# Designing a minibinder against a sigma-70 region 4 protein

A lone tyrosine stands among the aliphatic and charged side chains of a largely helical site on the target, an RNA polymerase sigma-70 region 4 domain-containing protein from Oscillospiraceae. All structures and outcomes here are model predictions, and experiments might show otherwise.

Target sequence: MTDTEFNAVKAFLSAYRYTELDLRVRRAELTRLTARKEALILEGNTDLLFHLEHAICAAKDAIRVLCTRQAEIEAAIDTVESAALREILTQHYICALDLKEIAERMHYSDRHMRRLHRKAIESVSLSAVSPFKKRGSSPRTLPLVKRI

Starting 94-residue minibinder: SEEAREFARLFRRARRRLRRLIRESGGEARLRYRRRLAQHSGELISLLEGLGFEDEEDDDFDEEDEDDFDEDMTADQAFYALELVARYIEAVEQ

Backbone model:
Amino acid sequence: MTDTEFNAVKAFLSAYRYTELDLRVRRAELTRLTARKEALILEGNTDLLFHLEHAICAAKDAIRVLCTRQAEIEAAIDTVESAALREILTQHYICALDLKEIAERMHYSDRHMRRLHRKAIESVSLSAVSPFKKRGSSPRTLPLVKRI
Amino acid sequence: SEEAREFARLFRRARRRLRRLIRESGGEARLRYRRRLAQHSGELISLLEGLGFEDEEDDDFDEEDEDDFDEDMTADQAFYALELVARYIEAVEQ
Repeated sequence: MTDTEFNAVKAFLSAYRYTELDLRVRRAELTRLTARKEALILEGNTDLLFHLEHAICAAKDAIRVLCTRQAEIEAAIDTVESAALREILTQHYICALDLKEIAERMHYSDRHMRRLHRKAIESVSLSAVSPFKKRGSSPRTLPLVKRI
Repeated sequence: SEEAREFARLFRRARRRLRRLIRESGGEARLRYRRRLAQHSGELISLLEGLGFEDEEDDDFDEEDEDDFDEDMTADQAFYALELVARYIEAVEQ
């Protein structure tokens, strides 16, 4: 695996943490927009409801896209045949543990953990998760996450 | 709150990473990163201070907060993080 391919897989898995934070933001936005909509309805003010409904729908759509993205990342980790390597990827990219902490828990040296992490990344099959298009040219890869 | 501290930490980590990328970059890439960082930075710092960013200044010297994600953060991820912080502040202030 080339360094470019290795870094691409690592960036793909690393997106899980940012996607989780984005979900927290989107859910907070949805809660706020919903409360504002309810207040406007109680006041009898219909002028802004159209814009609010549009924003609520956009927030719900963004949440759906982000959840699909997380499922894609989880599926990529599942392509790794070795249970030990899958566990390392899950603890690091999904549970957000540093490799040093994982190494301590598994009684590995830092050098050994680095080697296993590289091996785990090289074992991921992105083509099995995204069957139609490779590389980030796909519009659905991260269209809403990268822009407003 | 604990969530607000998490986003304030995210801001600091993203800013630190971008400053490092700017120092390591040359020419056109350096100017592009500097311009984008300036667009996000000024107002965001002021808003984070209002949410308790000042309490985290004592934590800035705790090098044990450094993690693998700081080292692996791409420029795109760092700018995405700045966007998330801005959207978070907007969502909770109102």

Binder helices 1 and 4 lie along one target helix, with Phe7, Leu10 and Leu84 gathered around target Leu21, and Tyr80 against target Tyr18. From helix 3, the binder's Asp68 and Phe69 reach target His92. Each round mutates the baseline, the best design so far. Residues belong to the binder unless assigned to the target.

## Polar contacts of helix 4

Round 1 combines H40E with Q77N and is predicted to be beneficial. The shorter Asn77 stays against target Tyr18 but gives up the glutamine's hydrogen bond to the backbone of target Ala11. The pose shifts, bringing Phe69 onto the same tyrosine. Position 40, in helix 2, has no stable target contact, though neither mutation can be credited alone. Both enter the baseline.

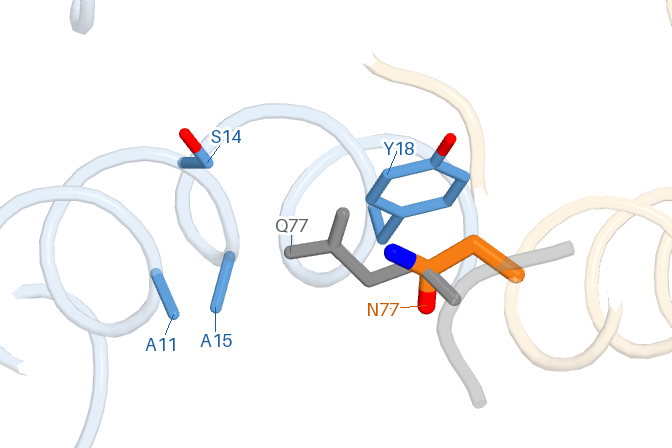
Q77N beside target Ala11, Ser14, Ala15 and Tyr18, with the old side chain gray, the new one orange and target residues blue. These views use one predicted model apiece and draw its polar contacts as dashes; the description keeps to bonds found in a majority of the models.

In round 2, N77D with R87K scores below the baseline. Arg87 forms salt bridges with target Asp22 and Glu29; lysine loses both yet remains near the positive charge of target Arg26. Asp77 gains a salt bridge to target Arg135, apparently too little compensation.

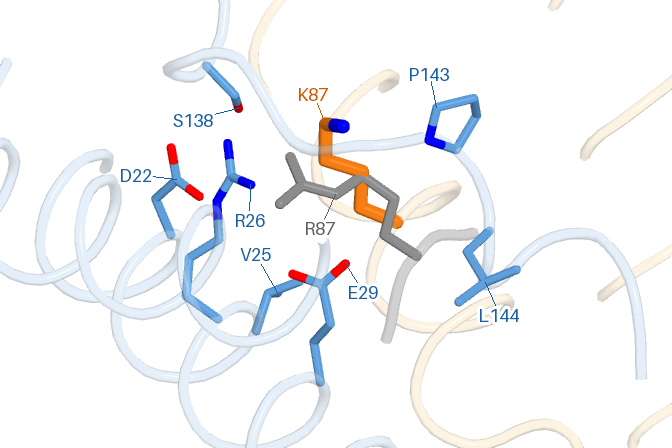
R87K among target Asp22, Val25, Arg26, Glu29 and Leu144.

## Helix 3 and the target loop

D68Y and F79Y, in round 3, are predicted to be strongly deleterious. Asp68 rests against target His92 and makes backbone-mediated hydrogen bonds with target Asp98 and Leu99. The bulky tyrosine loses this network and meets target Arg114 in a shifted pose. Position 79 makes no lasting target contact in either form.

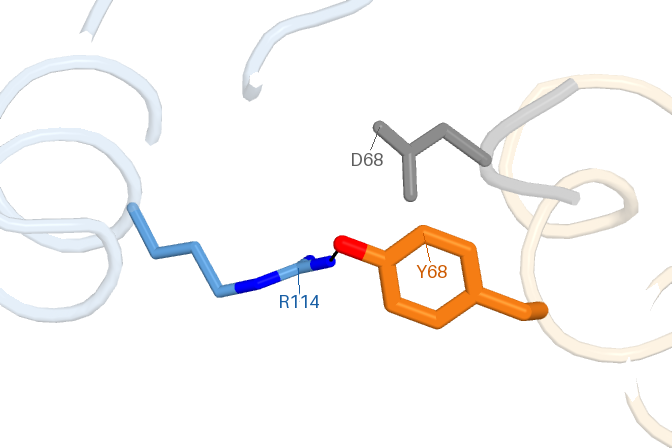
D68Y near target Arg114, with the old binder laid onto the new pose.

Round 4 pairs D68T with E83Q and also scores far below the baseline. Threonine only grazes target Asp98 and makes neither hydrogen bond, while position 83 in helix 4 remains peripheral. Since a small replacement loses the network too, aspartate's particular geometry probably matters, although neither round isolates it.

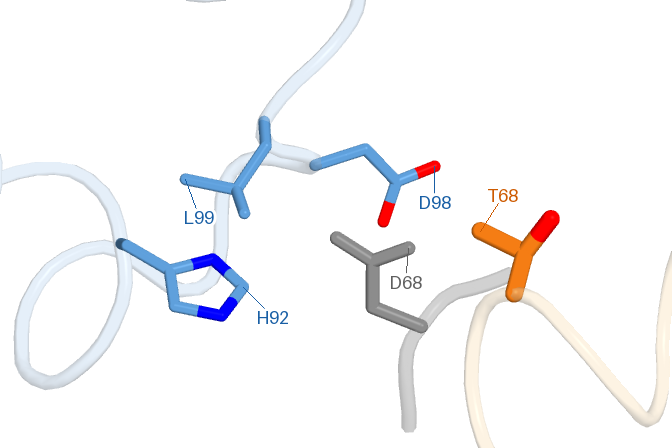
D68T beside target His92, Asp98 and Leu99.

## In and around the hydrophobic patch

With E43Y and L82M, round 5 scores above the baseline. Neither position, in helices 2 and 4 respectively, holds a target contact before or after. Elsewhere, Glu3 gains a salt bridge to target Arg24, and the Gln94 backbone a hydrogen bond to target Arg32. The contacts do not reveal how the mutations bring this about. Both are carried forward.

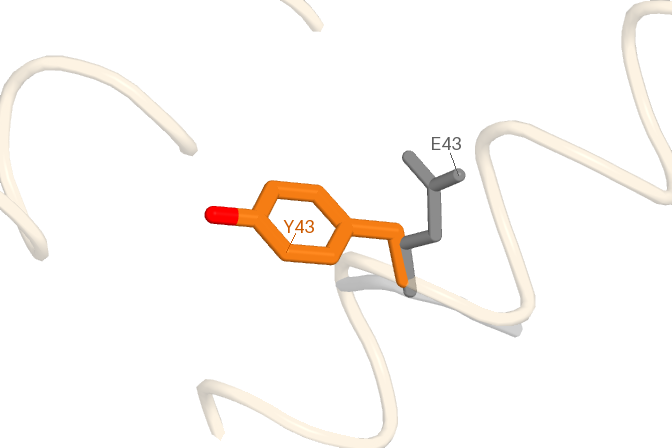
E43Y, with no target residue close enough to draw.

Round 6 introduces E66L and L84I, a pair predicted to be neutral. The branched isoleucine keeps target Leu21 and Asp22 but exchanges target Val25 for Tyr18, plausibly an even trade of nonpolar surface. Loop position 66 stays out of the interface, and the baseline stands.

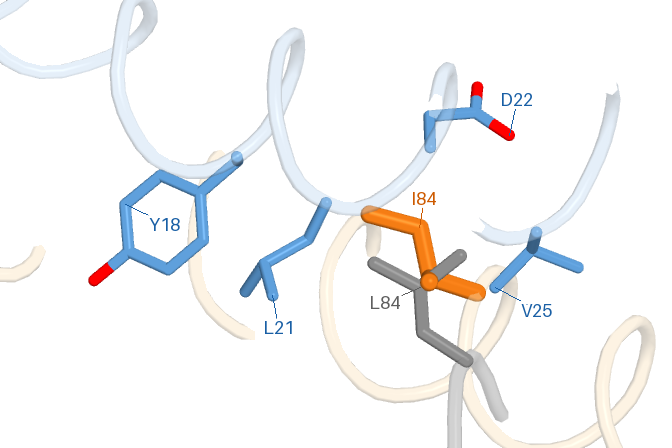
L84I among target Tyr18, Leu21, Asp22 and Val25.

L84I returns with I89L in round 7 and scores about level with the baseline. Ile84 makes the same exchange, while position 89 in helix 4 has no steady target partner. Position 84 thus seems to accept either aliphatic isomer, but neither mutation is kept.

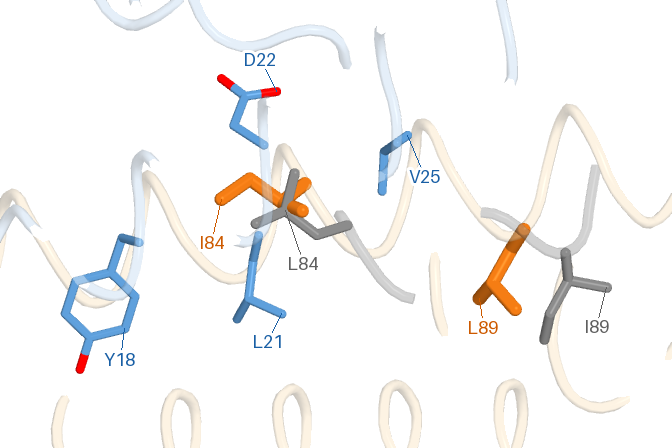
L84I and I89L with target Tyr18, Leu21, Asp22 and Val25.

For round 8, M73L with N77D is predicted to be strongly deleterious. Leu73, in a loop, leans more fully on target Tyr18, but Asp77 leaves that ring, and Asp68 loses its hydrogen bonds as the pose shifts. Both designs containing Asp77 fall short, hinting that a neutral amide suits this spot, though each carries a second mutation.

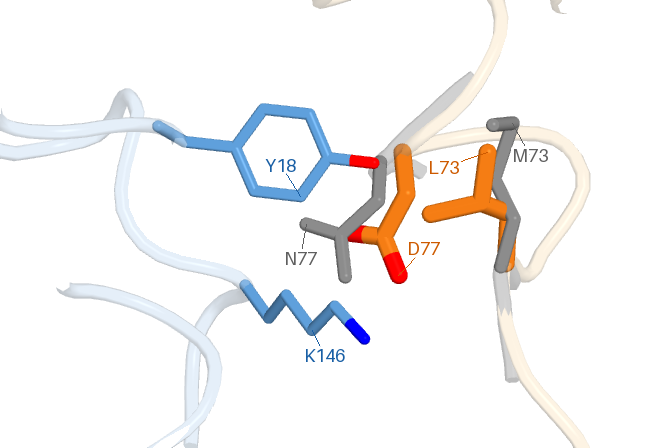
N77D and M73L with target Tyr18 and Lys146.

Round 9, D72H with L84G, scores far below the baseline. The complex cannot be modelled reliably, so only the old contacts offer clues. Histidine removes the carboxylate that pairs with target Lys10. Glycine removes the side chain covering target Leu21 and Val25 and may also loosen helix 4. Either could be responsible.

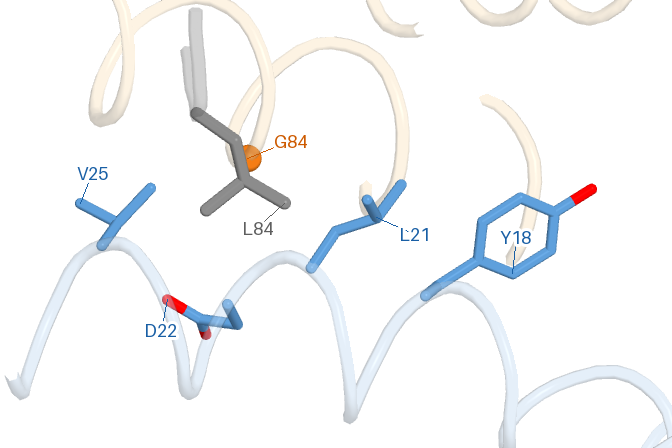
L84G with target Tyr18, Leu21, Asp22 and Val25.

## The flanks of the target helix

The prediction for F69I and A91R in round 10 is neutral. Arg91, near the end of helix 4, adds a salt bridge to target Glu29 but loses alanine's contact with target Ala28. Ile69 retains target Arg17 and releases target Tyr18. Gains and losses may cancel, and the baseline is unchanged.

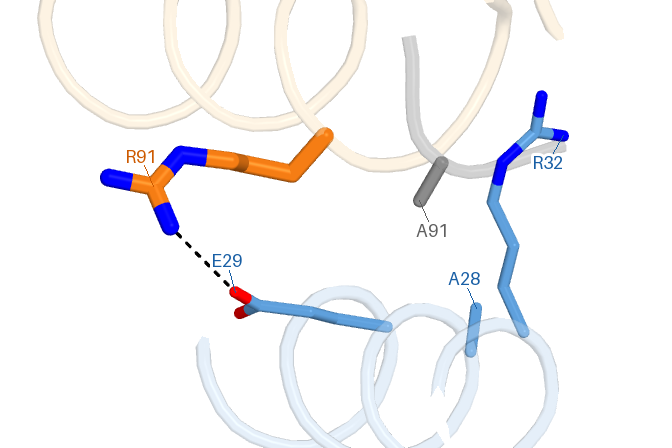
A91R near target Ala28, Glu29 and Arg32.

Round 11 tests L10M with F69H and scores on a par with the baseline. Methionine covers target Leu21 as leucine does. His69 leaves target Tyr18 for target His92 and Ala96, and its polar ring hydrogen-bonds to that histidine's backbone. The new contacts bring no net advantage, and neither mutation is adopted.

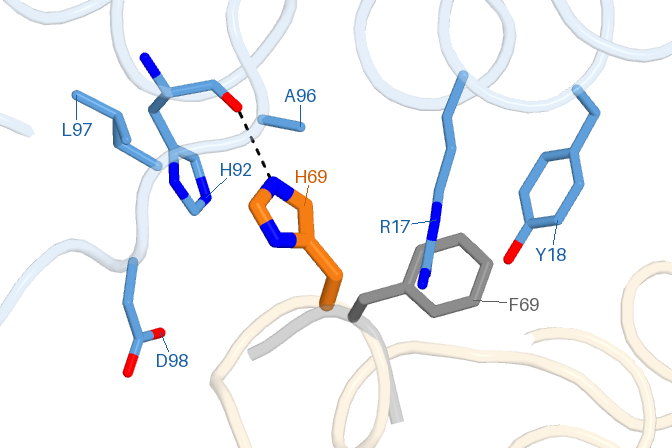
F69H among target Arg17, Tyr18, His92, Ala96 and Asp98.

## The faces of helices 1 and 4

In round 12, F7I and A81D are predicted to be strongly deleterious. The Phe7 ring spans target Leu21, Arg24 and Val25, whereas isoleucine merely brushes the leucine. Asp81 sets a charge against target Tyr18 and pairs with target Arg140, and the binder takes a different pose. Lost aromatic coverage, the new charge, or both could explain this.

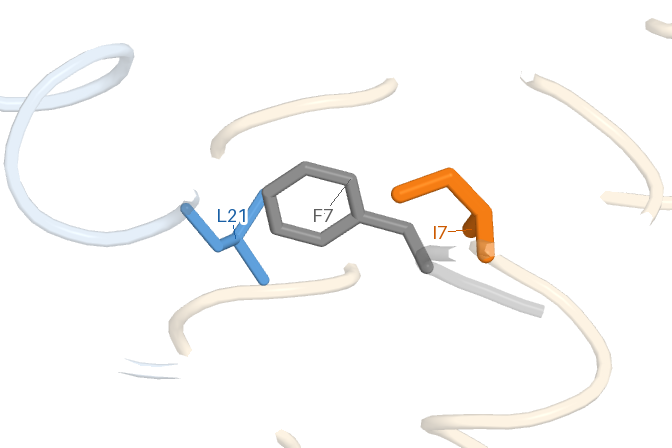
F7I near target Leu21, with the old binder laid onto the new pose.

Y88Q with V92A puts round 13 far below the baseline. Tyr88 and Val92 only skim target Val25 and Ala28, respectively; glutamine keeps its light contact, while alanine has none. These small changes explain little, but Leu84, Phe69 and Asp68 all lose contacts as the pose shifts, suggesting that the larger side chains help seat the binder.

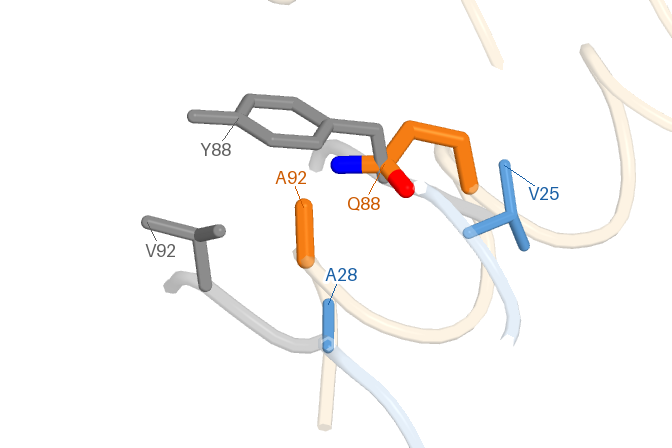
Y88Q and V92A beside target Val25 and Ala28.

Round 14 brings together F69H and R87K and is predicted to be deleterious. Lysine again forfeits the salt bridges to target Asp22 and Glu29, while His69 again settles by target His92. Because F69H is tolerated in round 11, suspicion falls on R87K: a single ammonium group probably cannot replace arginine's longer reach and broad guanidinium.

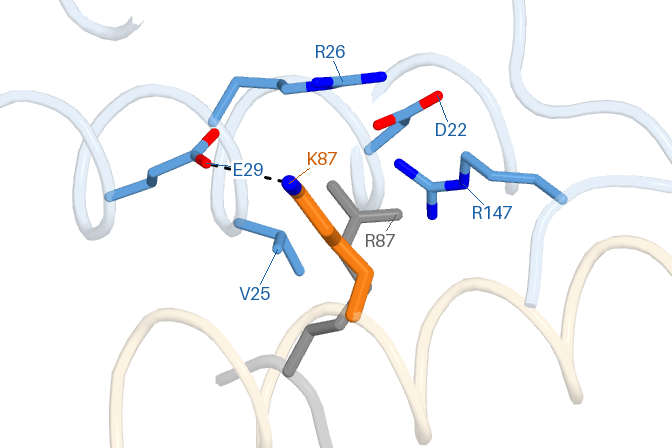
R87K among target Asp22, Val25, Arg26, Glu29 and Arg147.

## The loops bordering helix 3

M73A and V92L, in round 15, score far below the baseline. The original side chains only lightly touch target Tyr18 and Ala28, respectively, and the mutant yields no dependable pose. The contacts leave so large an effect unexplained.

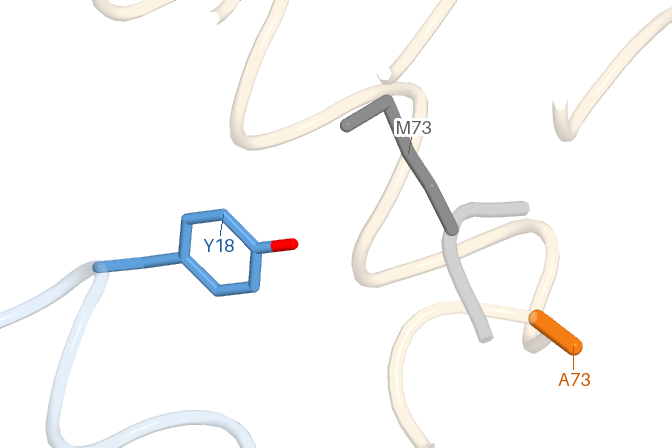
M73A near target Tyr18.

Round 16 couples L47E to D67E and is predicted to be strongly deleterious. Glu67, like the aspartate, sits near the negative charge of target Asp98, and position 47 has no stable target contact. As the pose shifts, Phe7 loses target Leu21 and Asp68 loses target His92. A charge in place of leucine may disturb the packing of helix 2, but the two effects cannot be separated.

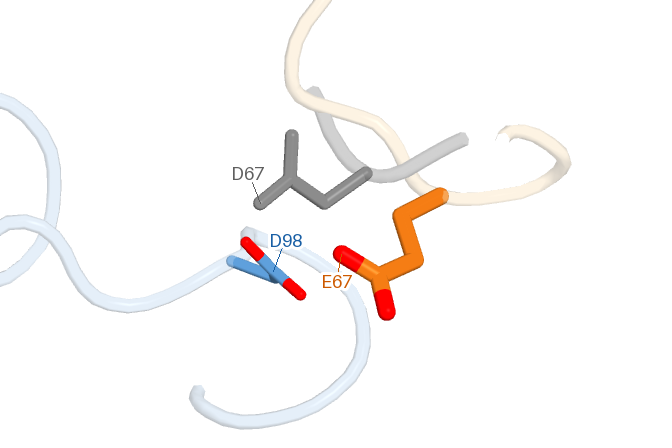
D67E beside target Asp98.

## The interface as a whole

The best design is that of round 5, which carries H40E, E43Y, Q77N and L82M and scores far above the start, with a confidently predicted interface.

Its sequence: SEEAREFARLFRRARRRLRRLIRESGGEARLRYRRRLAQESGYLISLLEGLGFEDEEDDDFDEEDEDDFDEDMTADNAFYAMELVARYIEAVEQ

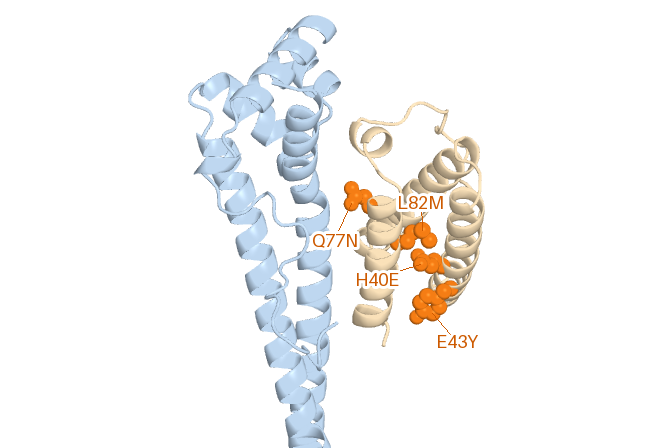
The whole complex, with the target pale blue, the binder pale orange and side chains that differ from the start as orange spheres.

The predictions favor a nonpolar cover over target Leu21 and Val25, with an aromatic ring at binder position 7, leucine or methionine at 10, and leucine or isoleucine at 84. Against target Tyr18, the best design sets a neutral Asn77 and Tyr80, which is never varied and also hydrogen-bonds to target Asp22. Position 69 appears more permissive.

Around this centre they favor specific polar partners: Asp68 for the hydrogen bonds at target Asp98 and Leu99, despite the nearby like charge, and Arg87 for target Asp22 and Glu29. The best design also offers Glu3 and Glu6 to target Arg24, and Asp72 to target Lys10.

With the caution that every mutation is tested in a pair, the predictions argue against replacing Asp68, and against lysine at 87, isoleucine at 7, glycine at 84, or acidic residues at 47, 77 and 81. They also favor retaining Met73, Tyr88 and Val92, however slight their contacts appear.